# Reading a minibinder interface on bacterial superoxide dismutase

The surface this binder covers on a bacterial superoxide dismutase is mostly helical, with aromatic side chains lying among polar ones and loops at the edges. The binder, an 87-residue miniprotein, meets it mainly with its third and fourth helices.

Target sequence: MEKPIEEILANLEVLPEQIRGAVRNNGGGFYNHNLYFEIMGPNAGGEPAGELAEKIKEAFGSFDAFKEEFSKAAATRFGSGWAWLVVNKDGKLKVTSTANQDNPLMPGATSCGCSQGTPILGIDVWEHAYYLNYQNRRPDYISAFFNVINWDEVSKKYEATK

Starting binder: MNEKQKIAYRFMKRAIKALEERDLEAFRKTGEDFHEYFGKDLTSIVLYRNPFEWLFYDGDDPKDPGFFDRKLKQARSLLKNFEKMVQ

The two are predicted to dock like this:
Amino acid sequence: MEKPIEEILANLEVLPEQIRGAVRNNGGGFYNHNLYFEIMGPNAGGEPAGELAEKIKEAFGSFDAFKEEFSKAAATRFGSGWAWLVVNKDGKLKVTSTANQDNPLMPGATSCGCSQGTPILGIDVWEHAYYLNYQNRRPDYISAFFNVINWDEVSKKYEATK
Amino acid sequence: MNEKQKIAYRFMKRAIKALEERDLEAFRKTGEDFHEYFGKDLTSIVLYRNPFEWLFYDGDDPKDPGFFDRKLKQARSLLKNFEKMVQ
Repeated sequence: MEKPIEEILANLEVLPEQIRGAVRNNGGGFYNHNLYFEIMGPNAGGEPAGELAEKIKEAFGSFDAFKEEFSKAAATRFGSGWAWLVVNKDGKLKVTSTANQDNPLMPGATSCGCSQGTPILGIDVWEHAYYLNYQNRRPDYISAFFNVINWDEVSKKYEATK
Repeated sequence: MNEKQKIAYRFMKRAIKALEERDLEAFRKTGEDFHEYFGKDLTSIVLYRNPFEWLFYDGDDPKDPGFFDRKLKQARSLLKNFEKMVQ
């Protein structure tokens, strides 16, 4: 039976222990990079609209406050990893970060179970991706990311969680 | 497609050809050339290098029996996502 990758990653503990680490790393990497690609575009940027915009304001106070919290999560991730906007099981928006190729679908990957859920936006902050070309210029990289977010795609992913 | 999008597309087709031929050296050279070309500015890194980085540098062991088939599946999936992005 072919299970969706999301189901596999949410239930890693049911896998034989001998393959669990490989599935976590390879499956997580595959999921994370597909999502990263899906939520960006060359003519994107700006701000969300519709219900997602309302939920961001509700959860964080404003879009600017959301950007500040998301940027902080991305800037302070120690080592390699990702920062995320997540819809948790209660339907609430949360910001979190994960190590390596972990993501918020995985049990125990977030610092709080309340931040476990379906990611709808993510930024890759693996040090090798940006450090070699810009020294340690993570804030500039994060700022550039906001100019390429395709908020329509993020909104579609949000709607898919309902 | 703009010029950078056409170049990224050509790199992905080159990578897929190398994987179909099971030519590891050509595949790795493709990754090196890709990173060099798209590593020069923040926009190129965010839009082109990072989405495809996993394909080239995920730590998979090329001696594993399924290496090329897994990489082909990855590359074709990423190309499909890229085609949606550029329409």

All structures and changes in binding described here come from computer prediction, and none has been measured in the lab. Each design makes one or two swaps in the reference, meaning the best binder so far, beginning with the starting sequence.

## L47N/D58T

The binder's L47, in helix 3, rests against the target's P42 and V148, while its loop residue D58 only grazes the target's N25. Imagine a version that differs only by L47N/D58T. How would its affinity compare?

Its predicted affinity is lower. The model cannot place this binder reliably, so its contacts are unknown. A polar amide probably suits the nonpolar patch poorly, though D58T may share the blame. The reference stays.

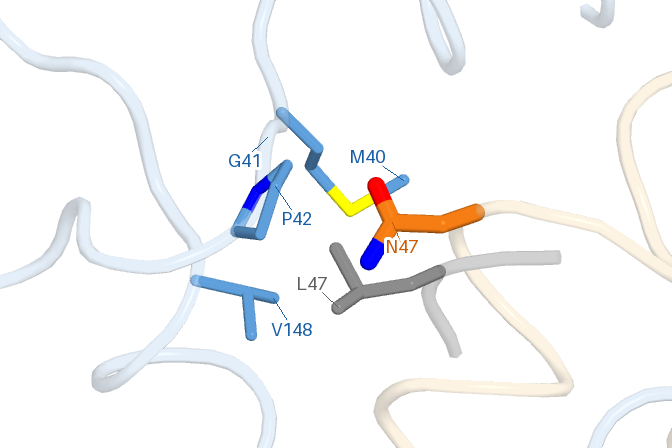
Binder swap L47N near the target's M40, G41, P42 and V148, with the old side chain gray, the new one orange and target residues blue. The close-ups each come from a single predicted structure, whose polar contacts are dashed; a bond that most other predictions lack is treated as absent in the text.

## L47N/E53A

Here the same leucine changes along with the binder's E53, a helix 3 residue that brushes the target's A129. Does L47N/E53A leave binding unchanged?

No, predicted binding goes down, again without a trustworthy pose. The shared swap points toward the loss of leucine as the cause, although L47N is never tried alone. Neither swap is kept.

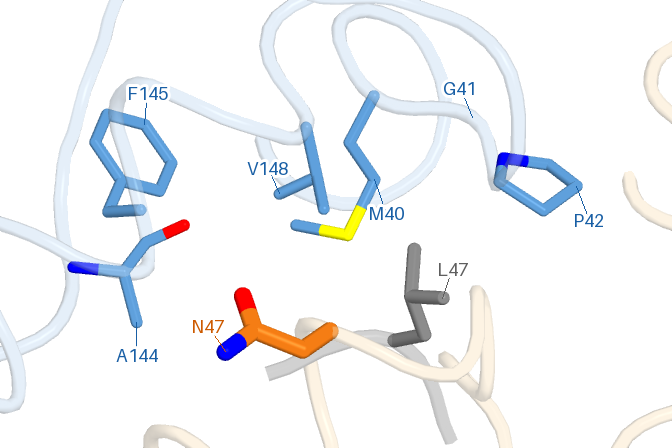
L47N, laid onto the earlier design's pose, near the target's M40, P42, F145 and V148.

## L42P

At the start of helix 3, the binder's L42 lies against the target's D140 and Y141. Does L42P improve complementarity at the interface?

Yes, predicted binding improves greatly. The proline touches the target's Y134 and D140, and two contacts appear elsewhere: binder V46 with target A144, and binder L78 with target H33. Proline fits well in a helix's first turn, where its rigid ring may help seat the whole helix. This design becomes the reference.

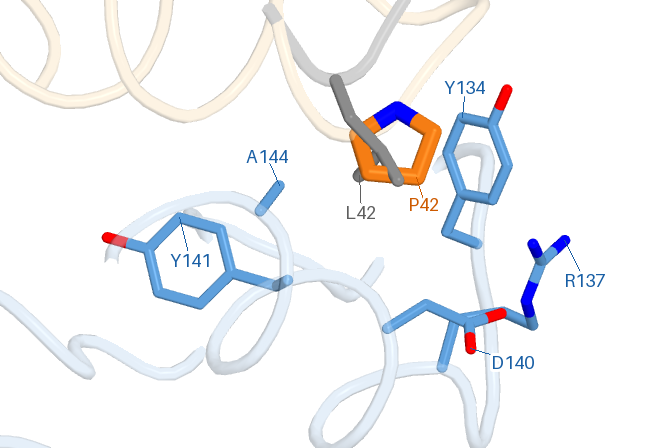
L42P beside the target's Y134, D140 and Y141.

## N50S

Farther along helix 3, the binder's N50 contacts the target's A129 and Y141 and forms a hydrogen bond with that tyrosine. Should N50S be considered a gain-of-binding variant?

Yes, it gains binding in the prediction. Serine keeps both the bond and the packing with Y141, while the A129 contact and a hydrogen bond from binder E53 to target H128 disappear. A smaller hydrogen-bonding group may simply fit this spot more comfortably. N50S joins L42P in the reference.

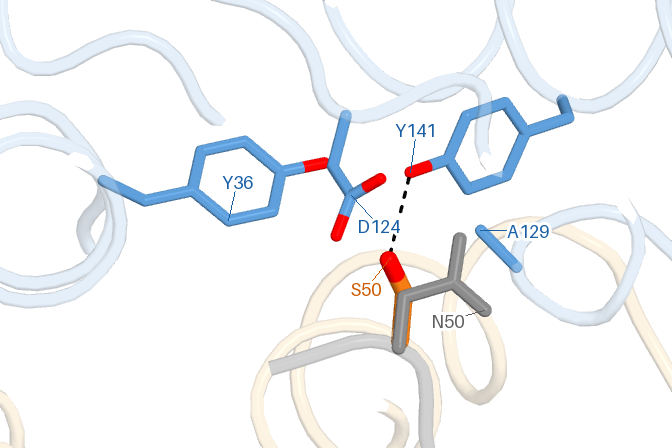
N50S among the target's Y36, D124, A129 and Y141.

## V46F

The binder's V46, also in helix 3, nestles against the target's Y141, A144 and F145. How does V46F affect the thermodynamic favourability of binding?

It drops sharply in the model, and no dependable pose emerges. Both residues are hydrophobic, so size is the likely problem: a phenyl ring may not fit where valine does. Valine stays.

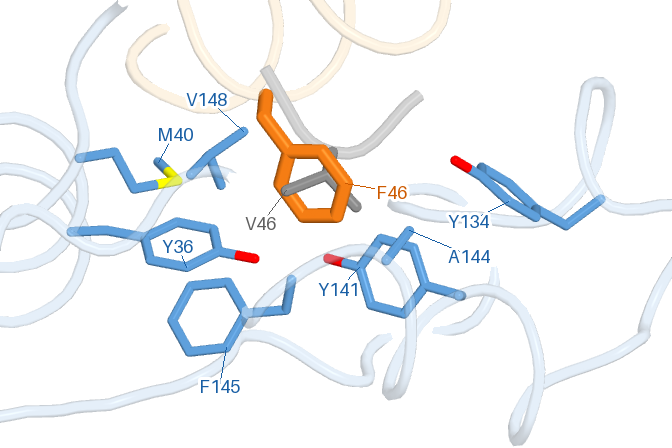
V46F near the target's Y141, A144 and F145.

## H35E

The binder's H35 sits in helix 2 and has no lasting contact with the target. How would a version carrying only H35E compare in affinity?

Its predicted affinity is much lower. The glutamate merely skims the target's H128, which does not explain so large a loss. The added negative charge or an effect on the binder's own fold could be responsible. Histidine is retained.

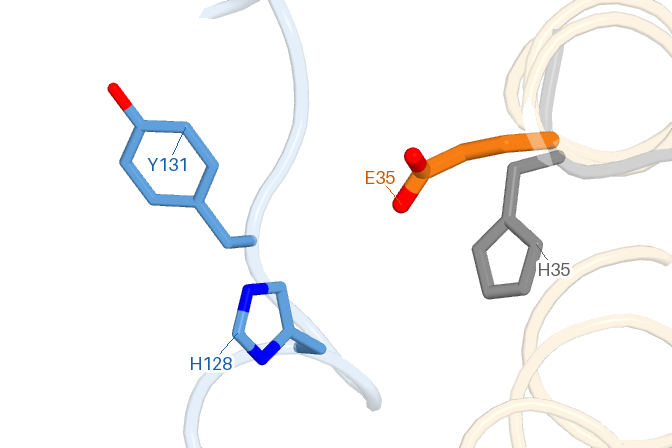
H35E near the target's H128 and Y131.

## W54Y

The binder's W54, in helix 3, spreads across the target's G29, F30 and H33. Does W54Y leave binding unchanged?

No, computed binding falls steeply. Tyrosine still reaches G29 and H33 but loses F30, and a new hydrogen bond from binder N81 to target N34 does not compensate. Glycine leaves room on a helix surface, and tryptophan's broad double ring probably covers that space better than a single ring. The swap is dropped.

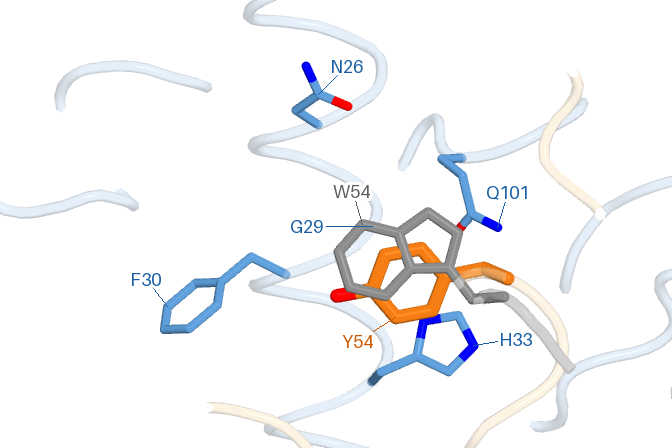
W54Y against the target's G29, F30 and H33.

## F34L/G39E

In the reference, neither the binder's F34 in helix 2 nor its G39 in the following loop touches the target consistently. Does F34L/G39E improve complementarity?

Yes, modelled binding improves. L34 remains out of contact, and E39 just reaches the target's R137. Attraction between those opposite charges could help, as could a change in the binder's internal packing, but the contacts are too sparse to explain the gain or credit either swap. Both enter the reference.

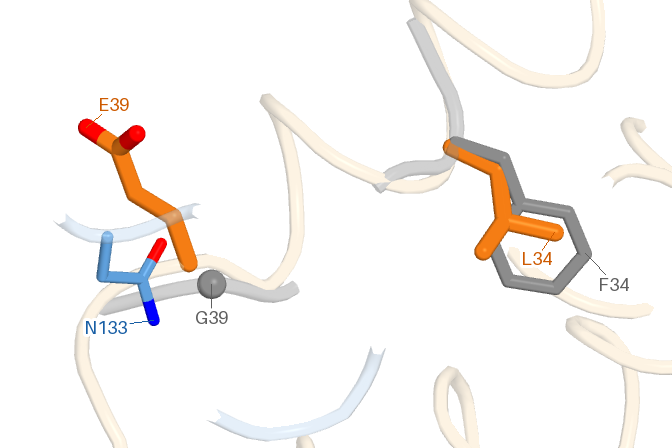
G39E and F34L, with the target's N133.

## H35E/K73Y

The binder's H35 still has no regular partner on the target, and its K73, in helix 4, lightly touches the target's F30. Is H35E/K73Y a gain-of-binding variant?

No, it is predicted to lose binding. Y73 settles against F30, while E35 grazes the target's N133. Since H35E alone hurt an earlier reference, it is the likelier cause, and the value of the new aromatic contact remains unknown. Neither swap is carried forward.

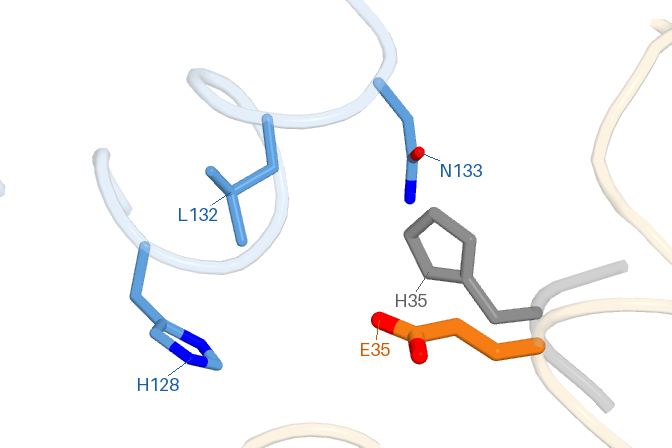
H35E near the target's H128, L132 and N133.

## N81K

The binder's N81, in helix 4, leans on the target's F37. What does N81K do to the favourability of binding?

It falls a long way in the prediction. Yet lysine touches the target's N34, F37 and E38, forming a salt bridge with E38, and binder L78 also reaches F37. These contacts do not account for the loss. One possibility is that a long, charged side chain pays more in lost motion and hydration than the bridge returns. Asparagine stays.

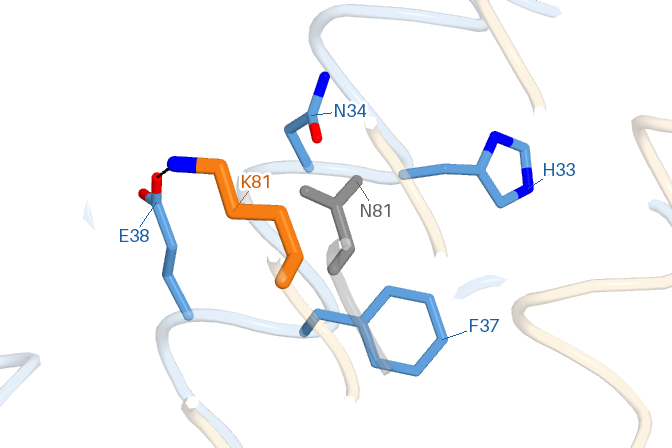
N81K beside the target's N34, F37 and E38.

## M85I

Near the end of helix 4, the binder's M85 lies across the target's F37 and M40. Picture the reference with M85I alone. Is its affinity higher, lower or comparable?

It is expected to be far lower. Isoleucine keeps F37 but loses M40, even as binder K84 gains a hydrogen bond to target N34 and a salt bridge to target E38. The shorter, branched side chain seems unable to match methionine's flexible reach, so the swap is discarded.

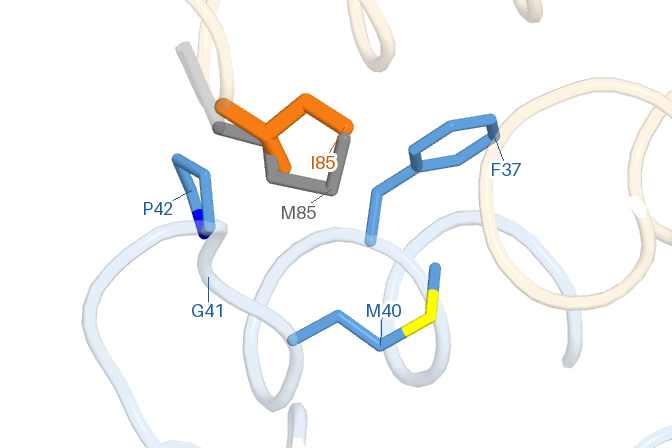
M85I near the target's F37, M40, G41 and P42.

## R49Q

The binder's R49, in helix 3, bonded to the backbone of target A129 in the starting design but has no persistent contact in the reference. Does R49Q leave binding unchanged?

Yes, predicted binding is about the same. Glutamine finds no steady partner either, which suggests that the positive charge here contributes little. The reference keeps arginine.

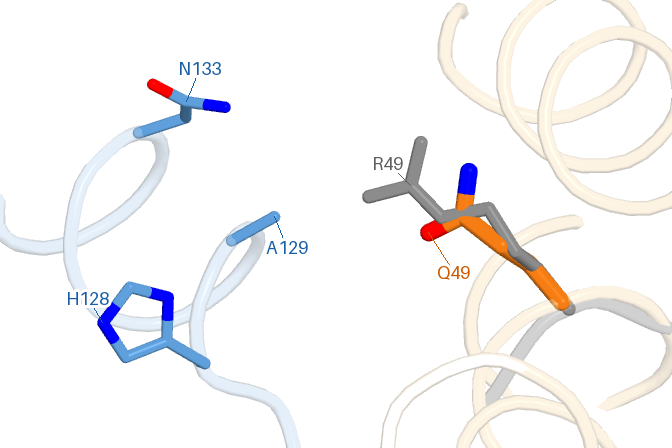
R49Q near the target's H128, A129 and N133.

## L47F

The binder's L47 now touches the target's M40 as well as P42 and V148. Does L47F improve the fit?

No, modelled binding worsens greatly, and the binder cannot be positioned with confidence. Taken with the asparagine designs, this suggests that the site needs both nonpolar character and something close to leucine's size and shape. Leucine remains.

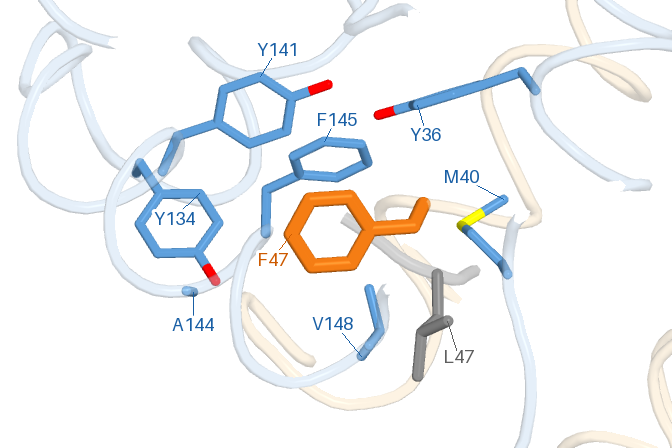
L47F near the target's M40, F145 and V148.

## W54N/N81R

In this reference the binder's W54 covers the target's G29, F30, H33 and Q101, and its N81 meets the target's F37. Should W54N/N81R count as a gain-of-binding variant?

No, the predicted loss is large. N54 forms a hydrogen bond with H33 and touches the target's W126, giving up the broad ring contact. R81 stays on F37 and bonds to target N34, while binder E53 comes close to the like-charged target E127. Both positions have suffered from single swaps, so either could be responsible, and neither change is kept.

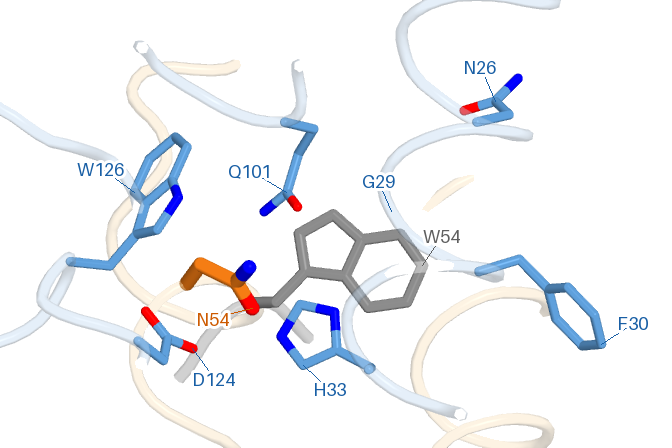
W54N among the target's G29, F30, H33, Q101 and W126.

## K17R/N81K

The binder's K17, in helix 1, makes no sustained target contact, whereas its N81 sits against the target's F37. How does K17R/N81K affect the favourability of binding?

Computed favourability goes down sharply. R17 stays clear of the target, and K81 again touches the target's N34 and F37 and pairs with E38. The result echoes N81K alone, making that swap the probable cause. The reference stands.

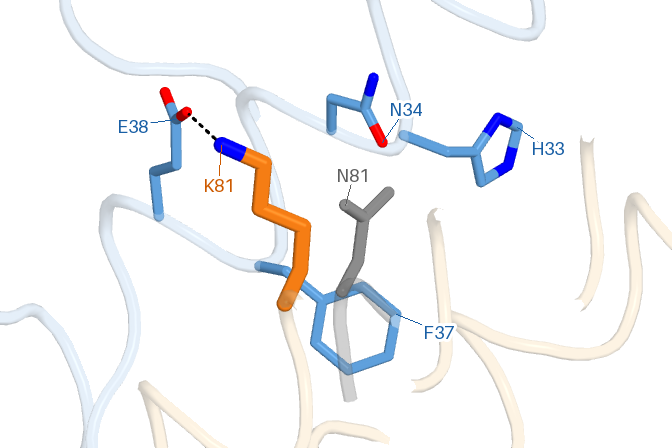
N81K with the target's H33, N34, F37 and E38.

## S50W

The binder's S50 touches the target's Y141 and shares a hydrogen bond with it. Suppose only S50W is introduced. What happens to affinity?

Predicted affinity is far lower. Tryptophan contacts the target's D124, V125 and Y141, but the hydrogen bond is gone. Binder V46 also loses target A144, although binder N81 gains a bond to target N34. The bulky ring may push helix 3 out of place, consistent with serine outperforming the larger asparagine. Serine stays.

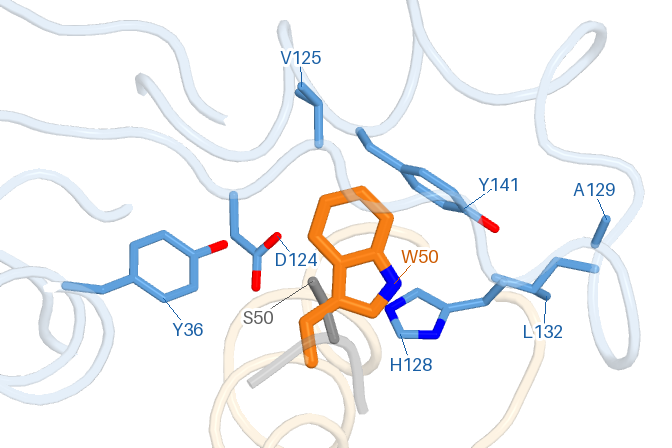
S50W among the target's D124, V125 and Y141.

## H35E/N81K

This design changes the binder's H35, which lacks a stable target contact, together with its N81, which rests on the target's F37. Does H35E/N81K leave binding unchanged?

No, predicted binding declines steeply. E35 forms a hydrogen bond with the target's Y130, and K81 again bridges to target E38. Binder I45 gains target Y134, but helix 4 rearranges its contacts: S77 loses target F30, and L78 trades target H33 for F37. Each swap was harmful alone, and the new polar bonds evidently do not rescue the pair, which is set aside.

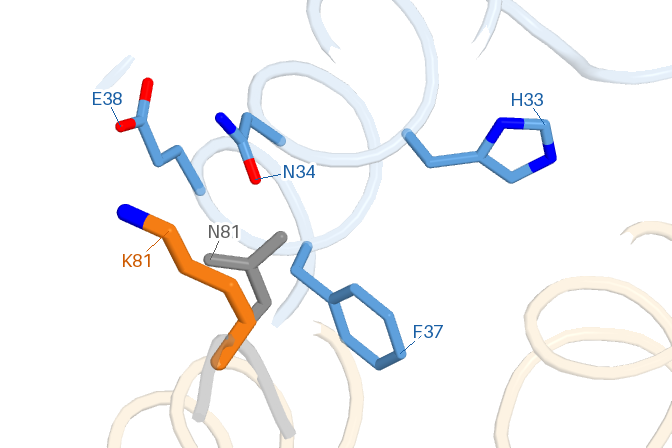
N81K alongside the target's H33, N34, F37 and E38.

## I45V

The binder's I45, in helix 3, lies against the target's Y141. Does I45V improve complementarity?

No, modelled binding is essentially unchanged. Valine keeps Y141 and also touches the target's L132. Both side chains are branched and nonpolar, and isoleucine's extra carbon appears dispensable. The reference is left as it is.

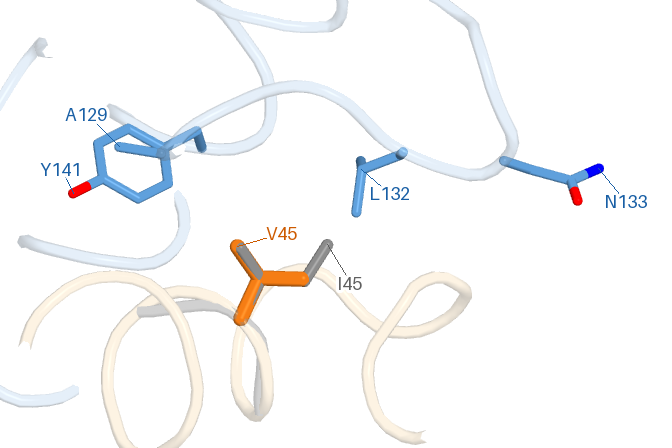
I45V near the target's L132 and Y141.

## The resulting binder

The best design overall carries F34L/G39E/L42P/N50S. It is predicted to bind far better than the starting binder, and its interface is modelled with confidence.

Final binder: MNEKQKIAYRFMKRAIKALEERDLEAFRKTGEDLHEYFEKDPTSIVLYRSPFEWLFYDGDDPKDPGFFDRKLKQARSLLKNFEKMVQ

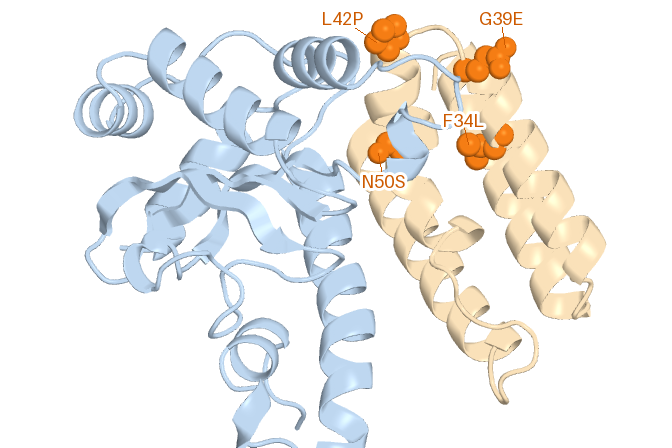
The whole final complex, with the target pale blue, the binder pale orange and side chains that differ from the start shown as orange spheres.

## What this target wants

The predictions favor closely sized nonpolar side chains along helix 3: valine at binder position 46 against the target's Y141, A144 and F145, and leucine at 47 against its M40, P42 and V148. Proline suits the helix's start at 42, a small hydrogen-bonding serine at 50 suits target Y141, and a broad tryptophan at 54 covers target G29, F30, H33 and Q101.

The target's F37 gathers the binder's P51, F52, N81, F82 and M85, while binder S77 and L78 meet target F30 and H33. Of these binder positions, only 81 and 85 are varied, and the model prefers a compact, neutral asparagine at 81 and a long, flexible methionine at 85. It tolerates valine at 45 and glutamine at 49, and favors L34 and E39 as a pair.

The predictions argue against bulky rings at 46, 47 and 50, smaller residues at 54, isoleucine at 85, glutamate at 35 and lysine at 81. Asparagine at 47 and arginine at 81 are also suspect, though seen only alongside other swaps. On this surface, preserving the fit of existing side chains appears to matter more than adding a salt bridge or hydrogen bond.